The target was a DUF5659 domain-containing protein from Clostridia. The site approached by the binder, a nanobody (VHH), consisted mainly of loops and strands in the target's N-terminal half, where aromatic and other hydrophobic side chains lay among charged ones.

Target sequence: MKREPFYTKDLHFAAYLLLEGYQPEIKVPFQGAKKVMFLYPEADFSTLRDLRTRFEGDKNLTVNLFDYVRAMRELGDRINYIKRETLKKEAGQNDRNEATGQQPTI

Starting nanobody: QLQLVESGGGLVQAGGSLRLSCTASGSSFAMGWFRQGPGKEREFVASIFVDDGDTYYVDSVKGRFTISRDNAKNTLYLQMNSLKSEDTAVYYCAAYTEDSPDGFQHWGKGTRVTVSS

Every complex described here was modelled, and every binding outcome was predicted from those models rather than measured. Residues are numbered sequentially along each chain, without an antibody numbering scheme.

At the start, binder F29 in CDR1 and F49 in CDR2 lay against target P29 and M37, while binder D52 and D54 formed salt bridges with target K27. CDR3 met target Y7, T8 and K9, and the framework residues F34 and F44 rested on the stretch around target E4. Each design was made from, and compared with, the best one so far, called the template.

## Design 1: F29→L, Y96→G, D102→P

Given F29→L, Y96→G and D102→P, binding was expected to be greatly diminished. In the template, F29 had touched target K9, P29, F30 and M37, Y96 had covered target Y7 through K9 and M37, and D102 had formed a salt bridge with target R52. The variant could not be placed reliably. Glycine removes a side chain and proline constrains the backbone, so CDR3 may have lost both surface and shape, but no single mutation could be blamed.

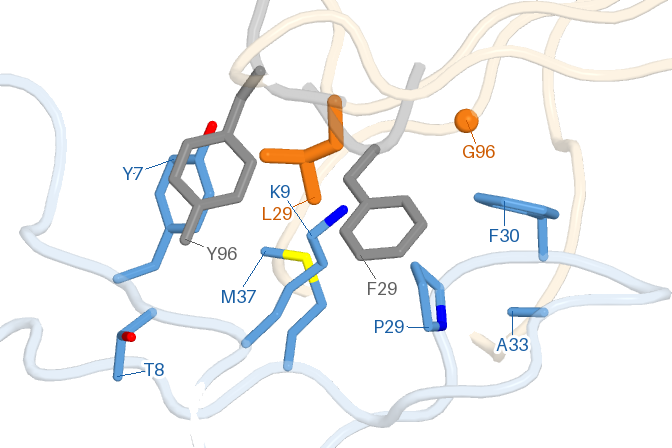
Binder F29→L and Y96→G, with old side chains in gray, new ones in orange and target residues, including Y7, K9, F30 and M37, in blue. Throughout, dashed lines are the polar contacts of just the one model drawn; the discussion ignores those that don't recur across predictions.

## Design 2: F49→Q, D51→S

No appreciable effect on affinity was expected from F49→Q with D51→S, and the template was retained. Position 49 gave up its packing against target K27, P29 and M37, and the glutamine instead lay against target Y7 and hydrogen-bonded to it. Binder S51 touched target P29 as the aspartate had. CDR3 gained some contacts and shed others, so the exchanges may have roughly cancelled.

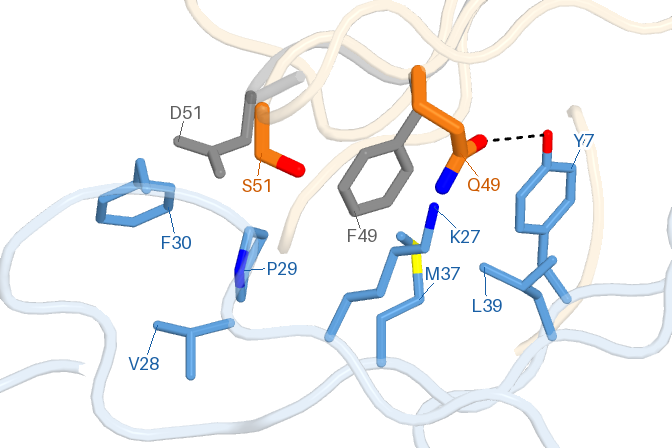
Binder F49→Q and D51→S near target Y7, K27, P29 and M37.

## Design 3: D102→E

Introduced into the binder, D102→E compromised the predicted affinity. The longer CDR3 side chain kept the salt bridge with target R52 and the hydrogen bond to target T8, but lost the bond to the backbone of target K9. Binder Y96 also came away from T8 and K9. With the charge unchanged, the extra methylene seemed to disturb the way this version of the loop sat on the target.

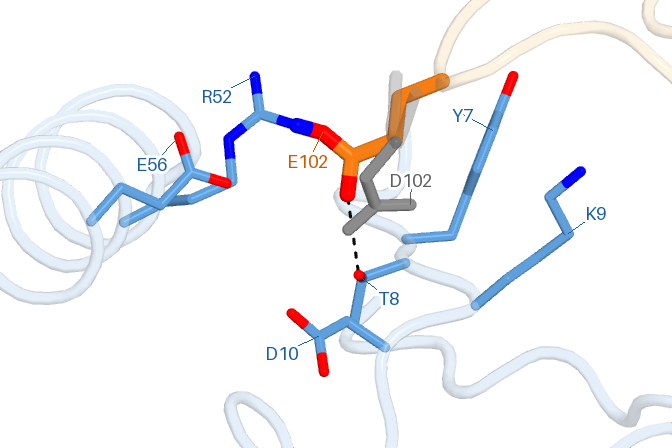
Binder D102→E beside target T8, K9 and R52.

## Design 4: F49→Y, Y56→M, S100→Q

The computed verdict on F49→Y, Y56→M and S100→Q was that binding worsened sharply. Binder F49 had rested on target K27, P29 and M37, binder Y56 just beyond CDR2 had touched target P5, and the backbone of binder S100 had bonded to target K9. No trustworthy arrangement emerged for the variant, leaving it unclear whether the added hydroxyl, the lost ring or the longer CDR3 side chain mattered most.

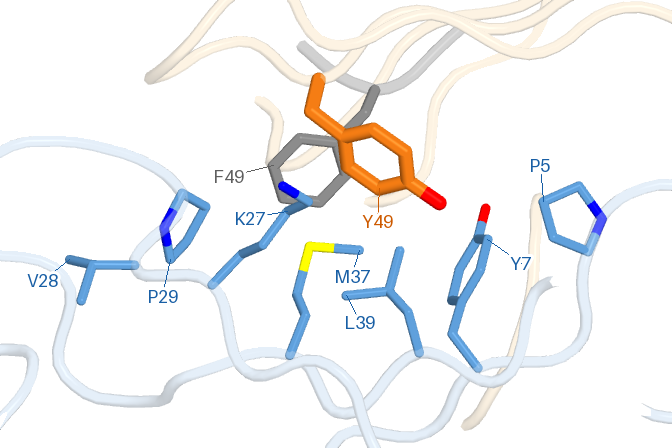
Binder F49→Y among target Y7, K27, P29, M37 and L39.

## Design 5: Y96→F, D102→P

The variant carrying Y96→F and D102→P was predicted to associate far less readily than the template. Its position on the target was uncertain. Phenylalanine lacks the hydroxyl with which Y96 had bonded to the backbone of target K9, and proline cannot reproduce the polar contacts of D102 with target T8, K9 and R52. Sharing D102→P with design 1 made the proline a suspect, although it was not tested alone.

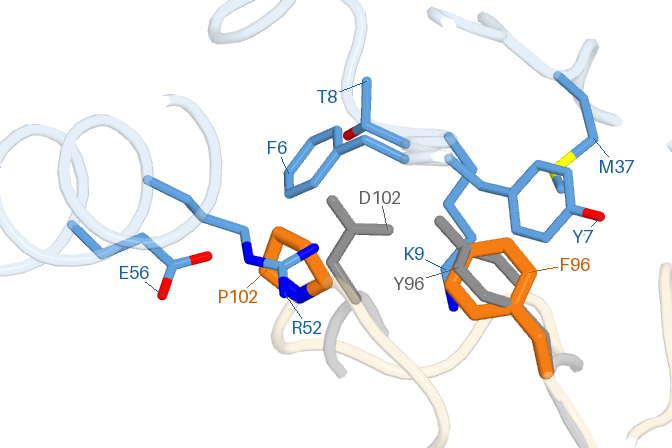
Binder Y96→F and D102→P, laid onto the earlier design's pose, near target Y7, T8, K9 and R52.

## Design 6: Y96→T

The Y96→T variant bound the target far worse, according to the prediction. The tyrosine had reached from the start of CDR3 to target Y7, T8, K9 and M37, and with threonine there the model settled on no dependable complex. A short, branched, polar side chain probably could not fill the hydrophobic space beside target Y7 and M37.

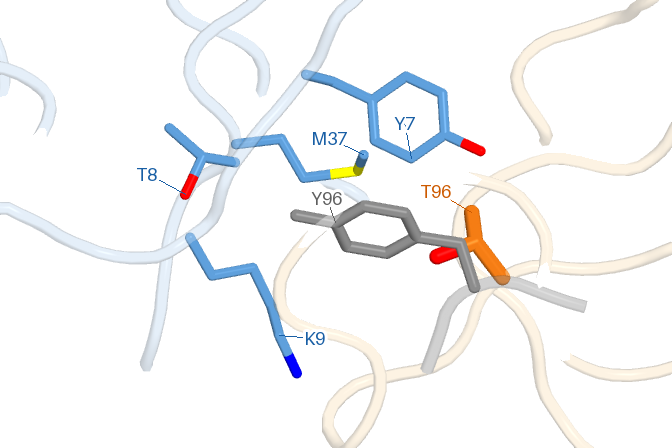
Binder Y96→T facing target Y7, T8, K9 and M37.

## Design 7: E98→D

Given E98→D, the model expected diminished binding. Binder E98 had extended from CDR3 along target A33, K34 and K35, hydrogen-bonding to the backbone of those lysines. Aspartate is a methylene shorter and may have fallen short of that loop, though the variant's placement was too doubtful to confirm this. The starting nanobody remained the template.

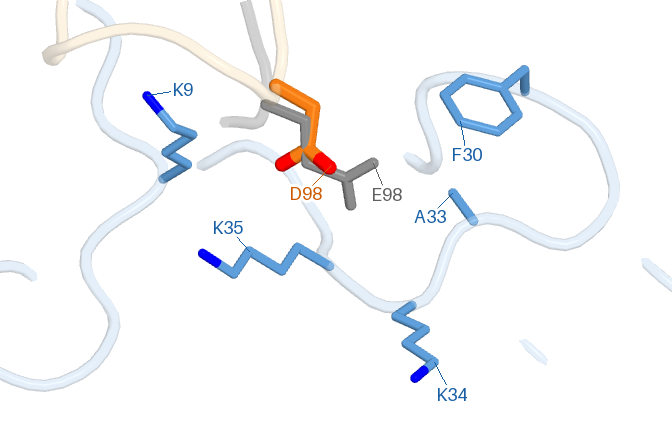
Binder E98→D near target K9, A33, K34 and K35.

## Design 8: D51→Y, Y96→F, E98→D

The predicted effect of D51→Y, Y96→F and E98→D on affinity was strongly beneficial, and this design became the template. Where D51 in CDR2 had touched only target P29, the tyrosine spread across target V28 through Q31, reached the helical residues T86 and E90, and hydrogen-bonded to E90. A broad ring suits a loop containing proline and phenylalanine, and its hydroxyl can donate to a carboxylate.

The binder also shifted, bringing its F49 onto target L39 and its Y56 into a hydrogen bond with target E25. Binder F96 kept only target Y7 and M37, and D98 only its backbone bond to target K9. Because those positions lost contacts and E98→D alone had been unfavorable, Y51 was the likeliest source of the gain, though this design did not isolate it.

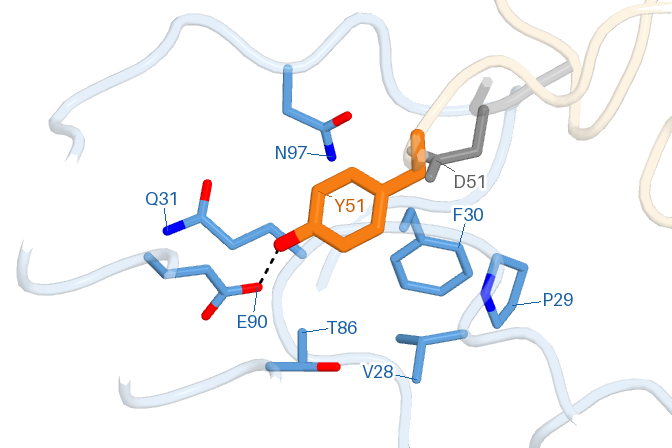
Binder D51→Y with target V28, P29, F30, Q31, T86 and E90.

## Design 9: S47→G

Introduced into the new template, S47→G lowered the computed affinity. The serine, at the entrance to CDR2, had only grazed target P5, and glycine made no lasting contact. The binder moved and gained a backbone bond from its S100 to target Y7, so the contacts did not explain the loss. Added flexibility at the base of CDR2 was one possible cause.

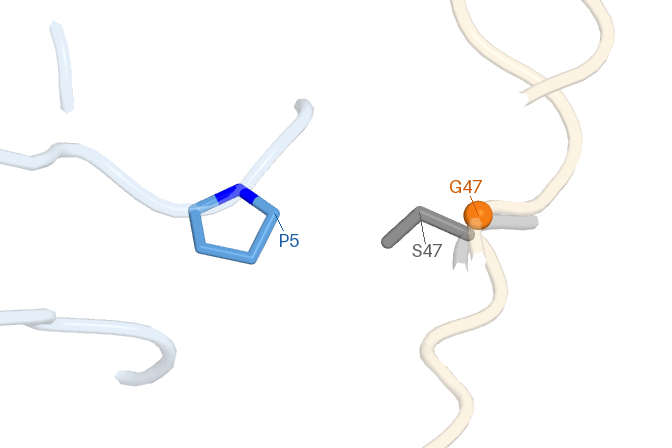
Binder S47→G near target P5.

## Design 10: F29→L, D52→A

With F29→L and D52→A in the binder, the modelled verdict was much weaker binding. Leucine preserved the contacts with target P29, F30 and M37 and added target K9, whereas alanine gave up the salt bridge from CDR2 to target K27. Binder Y56 also left target P5. Removing an acid that helped balance the lysine's charge was the more plausible cause, but the mutations were not separated.

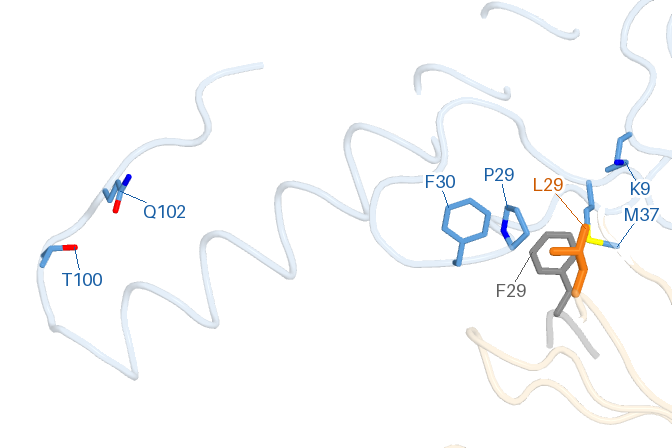
Binder F29→L beside target K9, P29, F30 and M37.

## Design 11: Y51→H

The Y51→H variant was expected to associate less readily than the template. Histidine retained the hydrogen bond to target E90 and the contacts with target P29, F30 and Q31, but no longer reached V28 or T86. The binder shifted, and its F49 traded target L39 for P29. The hydrogen bond was apparently insufficient without the coverage of the larger ring.

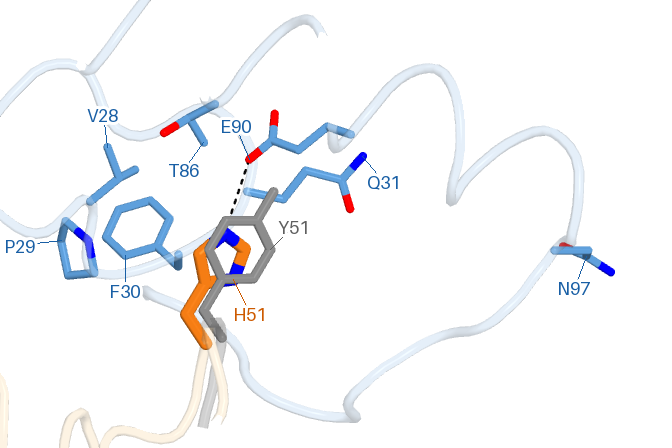
Binder Y51→H among target V28, P29, F30, Q31, T86 and E90.

## Design 12: F29→V, D102→E

The variant with F29→V and D102→E bound the target better in the prediction, and both mutations were carried forward. Valine kept only target P29, releasing F30 and M37, while E102 lost the salt bridge with target R52 and merely brushed target Y7 and R49. Elsewhere, binder D98 gained contact with target F30, and the backbone of binder S100 bonded to target Y7.

The direct contacts thus did not account for the improvement. A smaller residue at 29 may have let CDR3 settle closer to target F30. D102→E had been unfavorable alone, but on a different template, so its role here remained open.

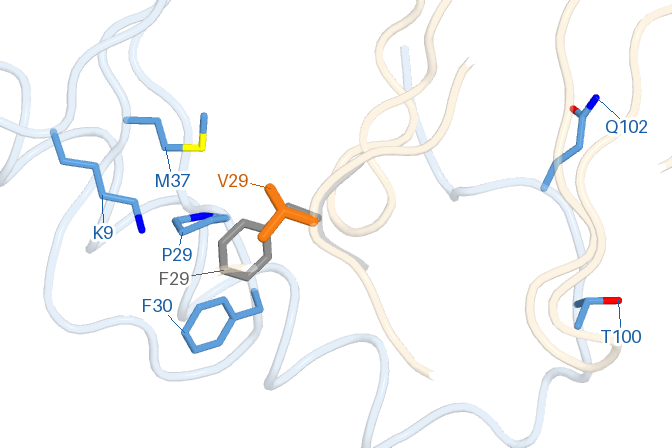
Binder F29→V near target K9, P29, F30 and M37.

## Design 13: Y56→V

Given Y56→V, severely diminished binding was expected. In this template, Y56 lay against target P5, K27, L39 and P41 and hydrogen-bonded to target E25 and K27. Valine held on to P5 alone. This patch seemed to call for both a long hydrophobic body and a polar tip, which tyrosine combines and valine lacks.

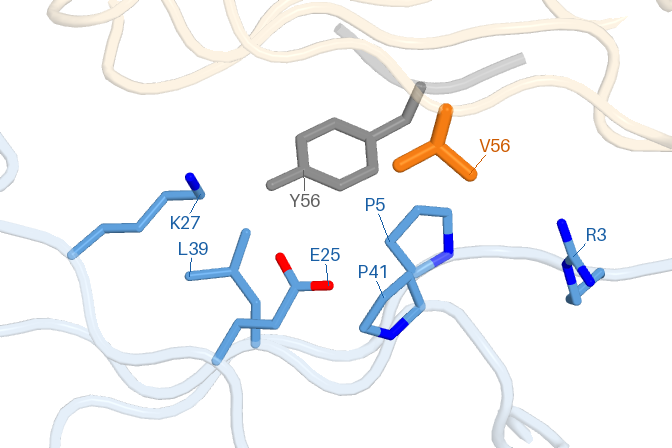
Binder Y56→V facing target P5, E25, K27, L39 and P41.

## Design 14: F49→L

The computed effect of F49→L on affinity was detrimental. Leucine still met target K27 and L39 but lost target M37. Binder Y51 also parted from target T86, and binder Y56 from target K27, despite gains elsewhere such as a bond from binder S47 to target Y7. The phenyl ring may have helped position those tyrosines, which would fit its replacement being tolerated in design 2, before that arrangement existed.

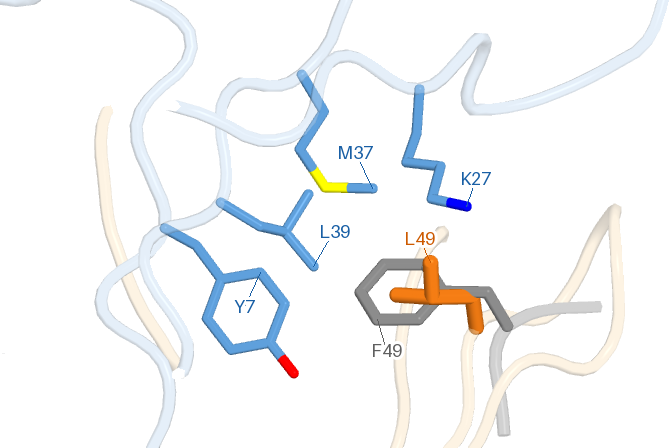
Binder F49→L beside target Y7, K27, M37 and L39.

## Design 15: Y56→A

Placed in the binder, Y56→A left the predicted affinity badly compromised. Alanine kept none of the tyrosine's contacts around target P5, E25 and K27. The losses spread further: binder Y51 left target T86, and the backbones of binder S100 and G103 lost their bonds to target Y7. Together with the valine result, this suggested that Y56 anchored the wider interface.

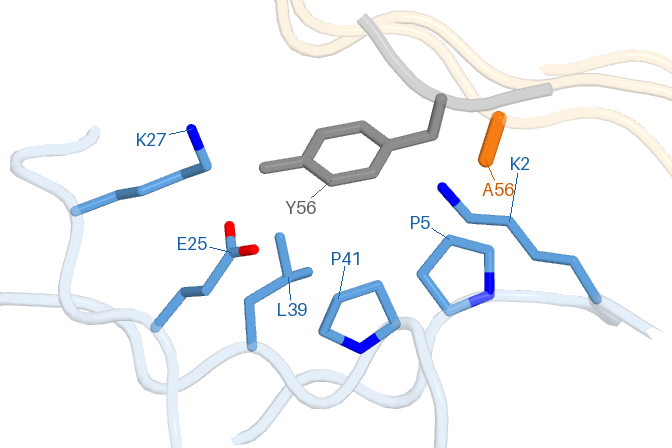
Binder Y56→A with target P5, E25, K27, L39 and P41.

## Design 16: Y51→S, Y56→T, G103→M

For Y51→S, Y56→T and G103→M, the predicted verdict was a steep fall in binding. The model gave no credible placement. Small hydroxyl-bearing residues had replaced the tyrosines that reached target E90 and E25, and methionine added bulk where the backbone of binder G103 had bonded to target Y7. Losing the tyrosines could have been enough, so little could be concluded about position 103.

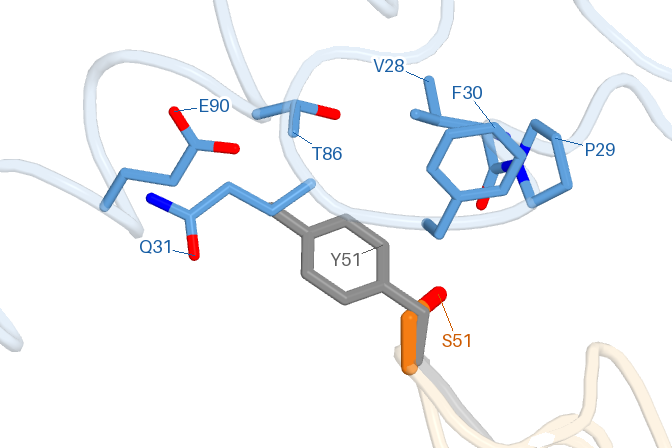
Binder Y51→S, laid onto the earlier design's pose, near target P29, F30, Q31, T86 and E90.

## Design 17: S100→W

The S100→W variant was modelled as associating about as readily as the template, and was not adopted. The serine's backbone bond to target Y7 disappeared, and the tryptophan only skimmed target K9. This CDR3 position appeared to have room for a large side chain but little surface against which to bury it.

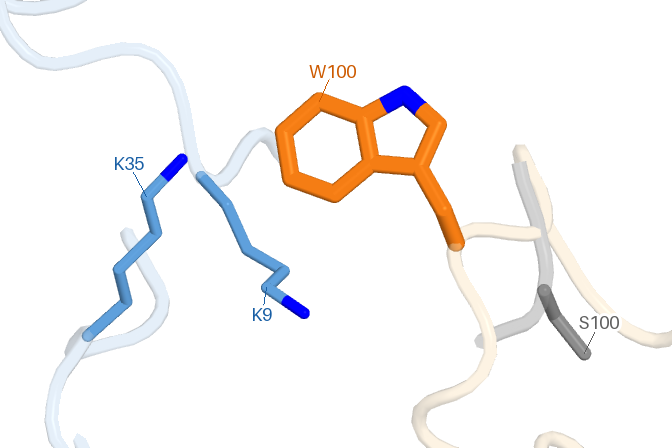
Binder S100→W near target K9 and K35, with the old binder laid onto the new pose.

## Design 18: Y51→R

The Y51→R variant was predicted to bind the target worse. Arginine formed a salt bridge with target E90, bonded to the backbone of target F30 and stayed against F30 and Q31, but gave up target V28, P29 and T86. As with histidine, satisfying the glutamate did not seem to make up for the lost packing, even with a complementary charge.

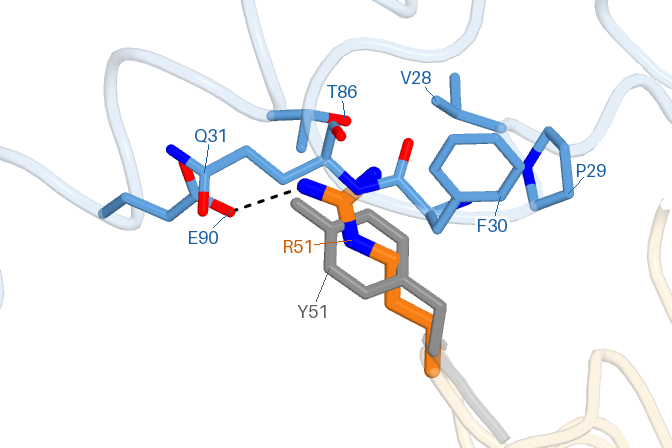
Binder Y51→R among target V28, P29, F30, Q31, T86 and E90.

## Design 19: F96→L

Given F96→L, the model expected improved binding, and the mutation was kept. By this stage F96 touched only target M37. Leucine lay against target Y7 instead, while binder S100 lost its backbone bond to that tyrosine. The exchange did not clearly explain the gain, but leucine may have fitted the space more comfortably than a rigid ring while retaining the hydrophobic bulk that threonine had lacked.

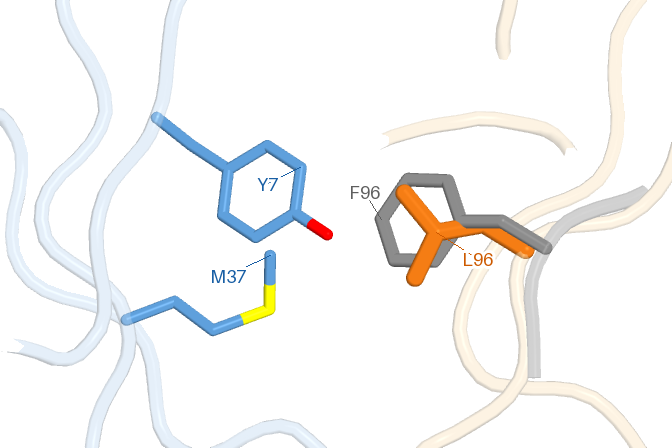
Binder F96→L beside target Y7 and M37.

## The resulting nanobody

Design 19 was the best overall, with a confidently modelled interface and predicted binding far better than at the start. It carried F29→V, D51→Y, Y96→L, E98→D and D102→E.

Final sequence: QLQLVESGGGLVQAGGSLRLSCTASGSSVAMGWFRQGPGKEREFVASIFVYDGDTYYVDSVKGRFTISRDNAKNTLYLQMNSLKSEDTAVYYCAALTDDSPEGFQHWGKGTRVTVSS

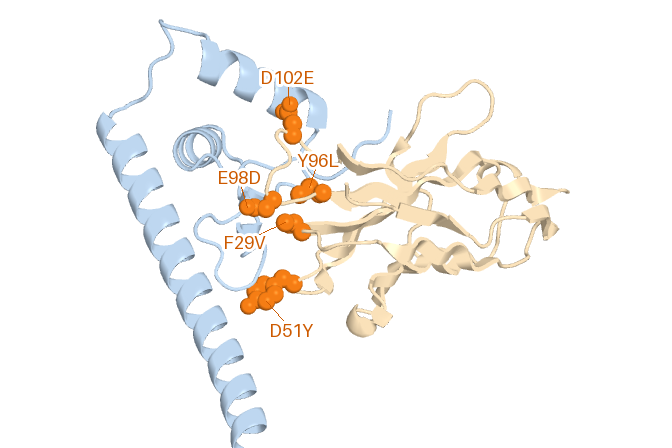
The whole final complex, with the target in pale blue, the binder in pale orange and the side chains that differ from the start as orange spheres.

## What the target wanted

The predictions favored an interface carried by aromatic residues in and around CDR2. Tyrosine at binder position 51 spanned the target's V28 to Q31 loop and reached T86 and E90, while tyrosine at 56 covered target P5, L39 and P41 and bonded to E25 and K27. Phenylalanine at binder 49 was preferred to leucine against target K27, M37 and L39. Binder D52 and D54 paired with target K27, although D54 also sat near the like-charged target E25 and neither acid was tested alone.

Elsewhere, the predictions favored moderate hydrophobic residues: leucine at binder 96 against target Y7, and valine at 29 against target P29, the latter tested only alongside E102. Binder D98 ended in a salt bridge with target K9, and framework F34 and F44 stayed on the target's N-terminal stretch. Binder position 100 tolerated bulk without benefit.

The predictions argued against shrinking binder Y56, trading the ring of Y51 for histidine or arginine, putting a small polar residue at 96, or placing glycine at 47. Proline at 102 appeared only in strongly unfavorable combinations. E98→D and D102→E each weakened predicted binding alone yet belonged to the best design, so a result on one template did not rule a mutation out in other combinations.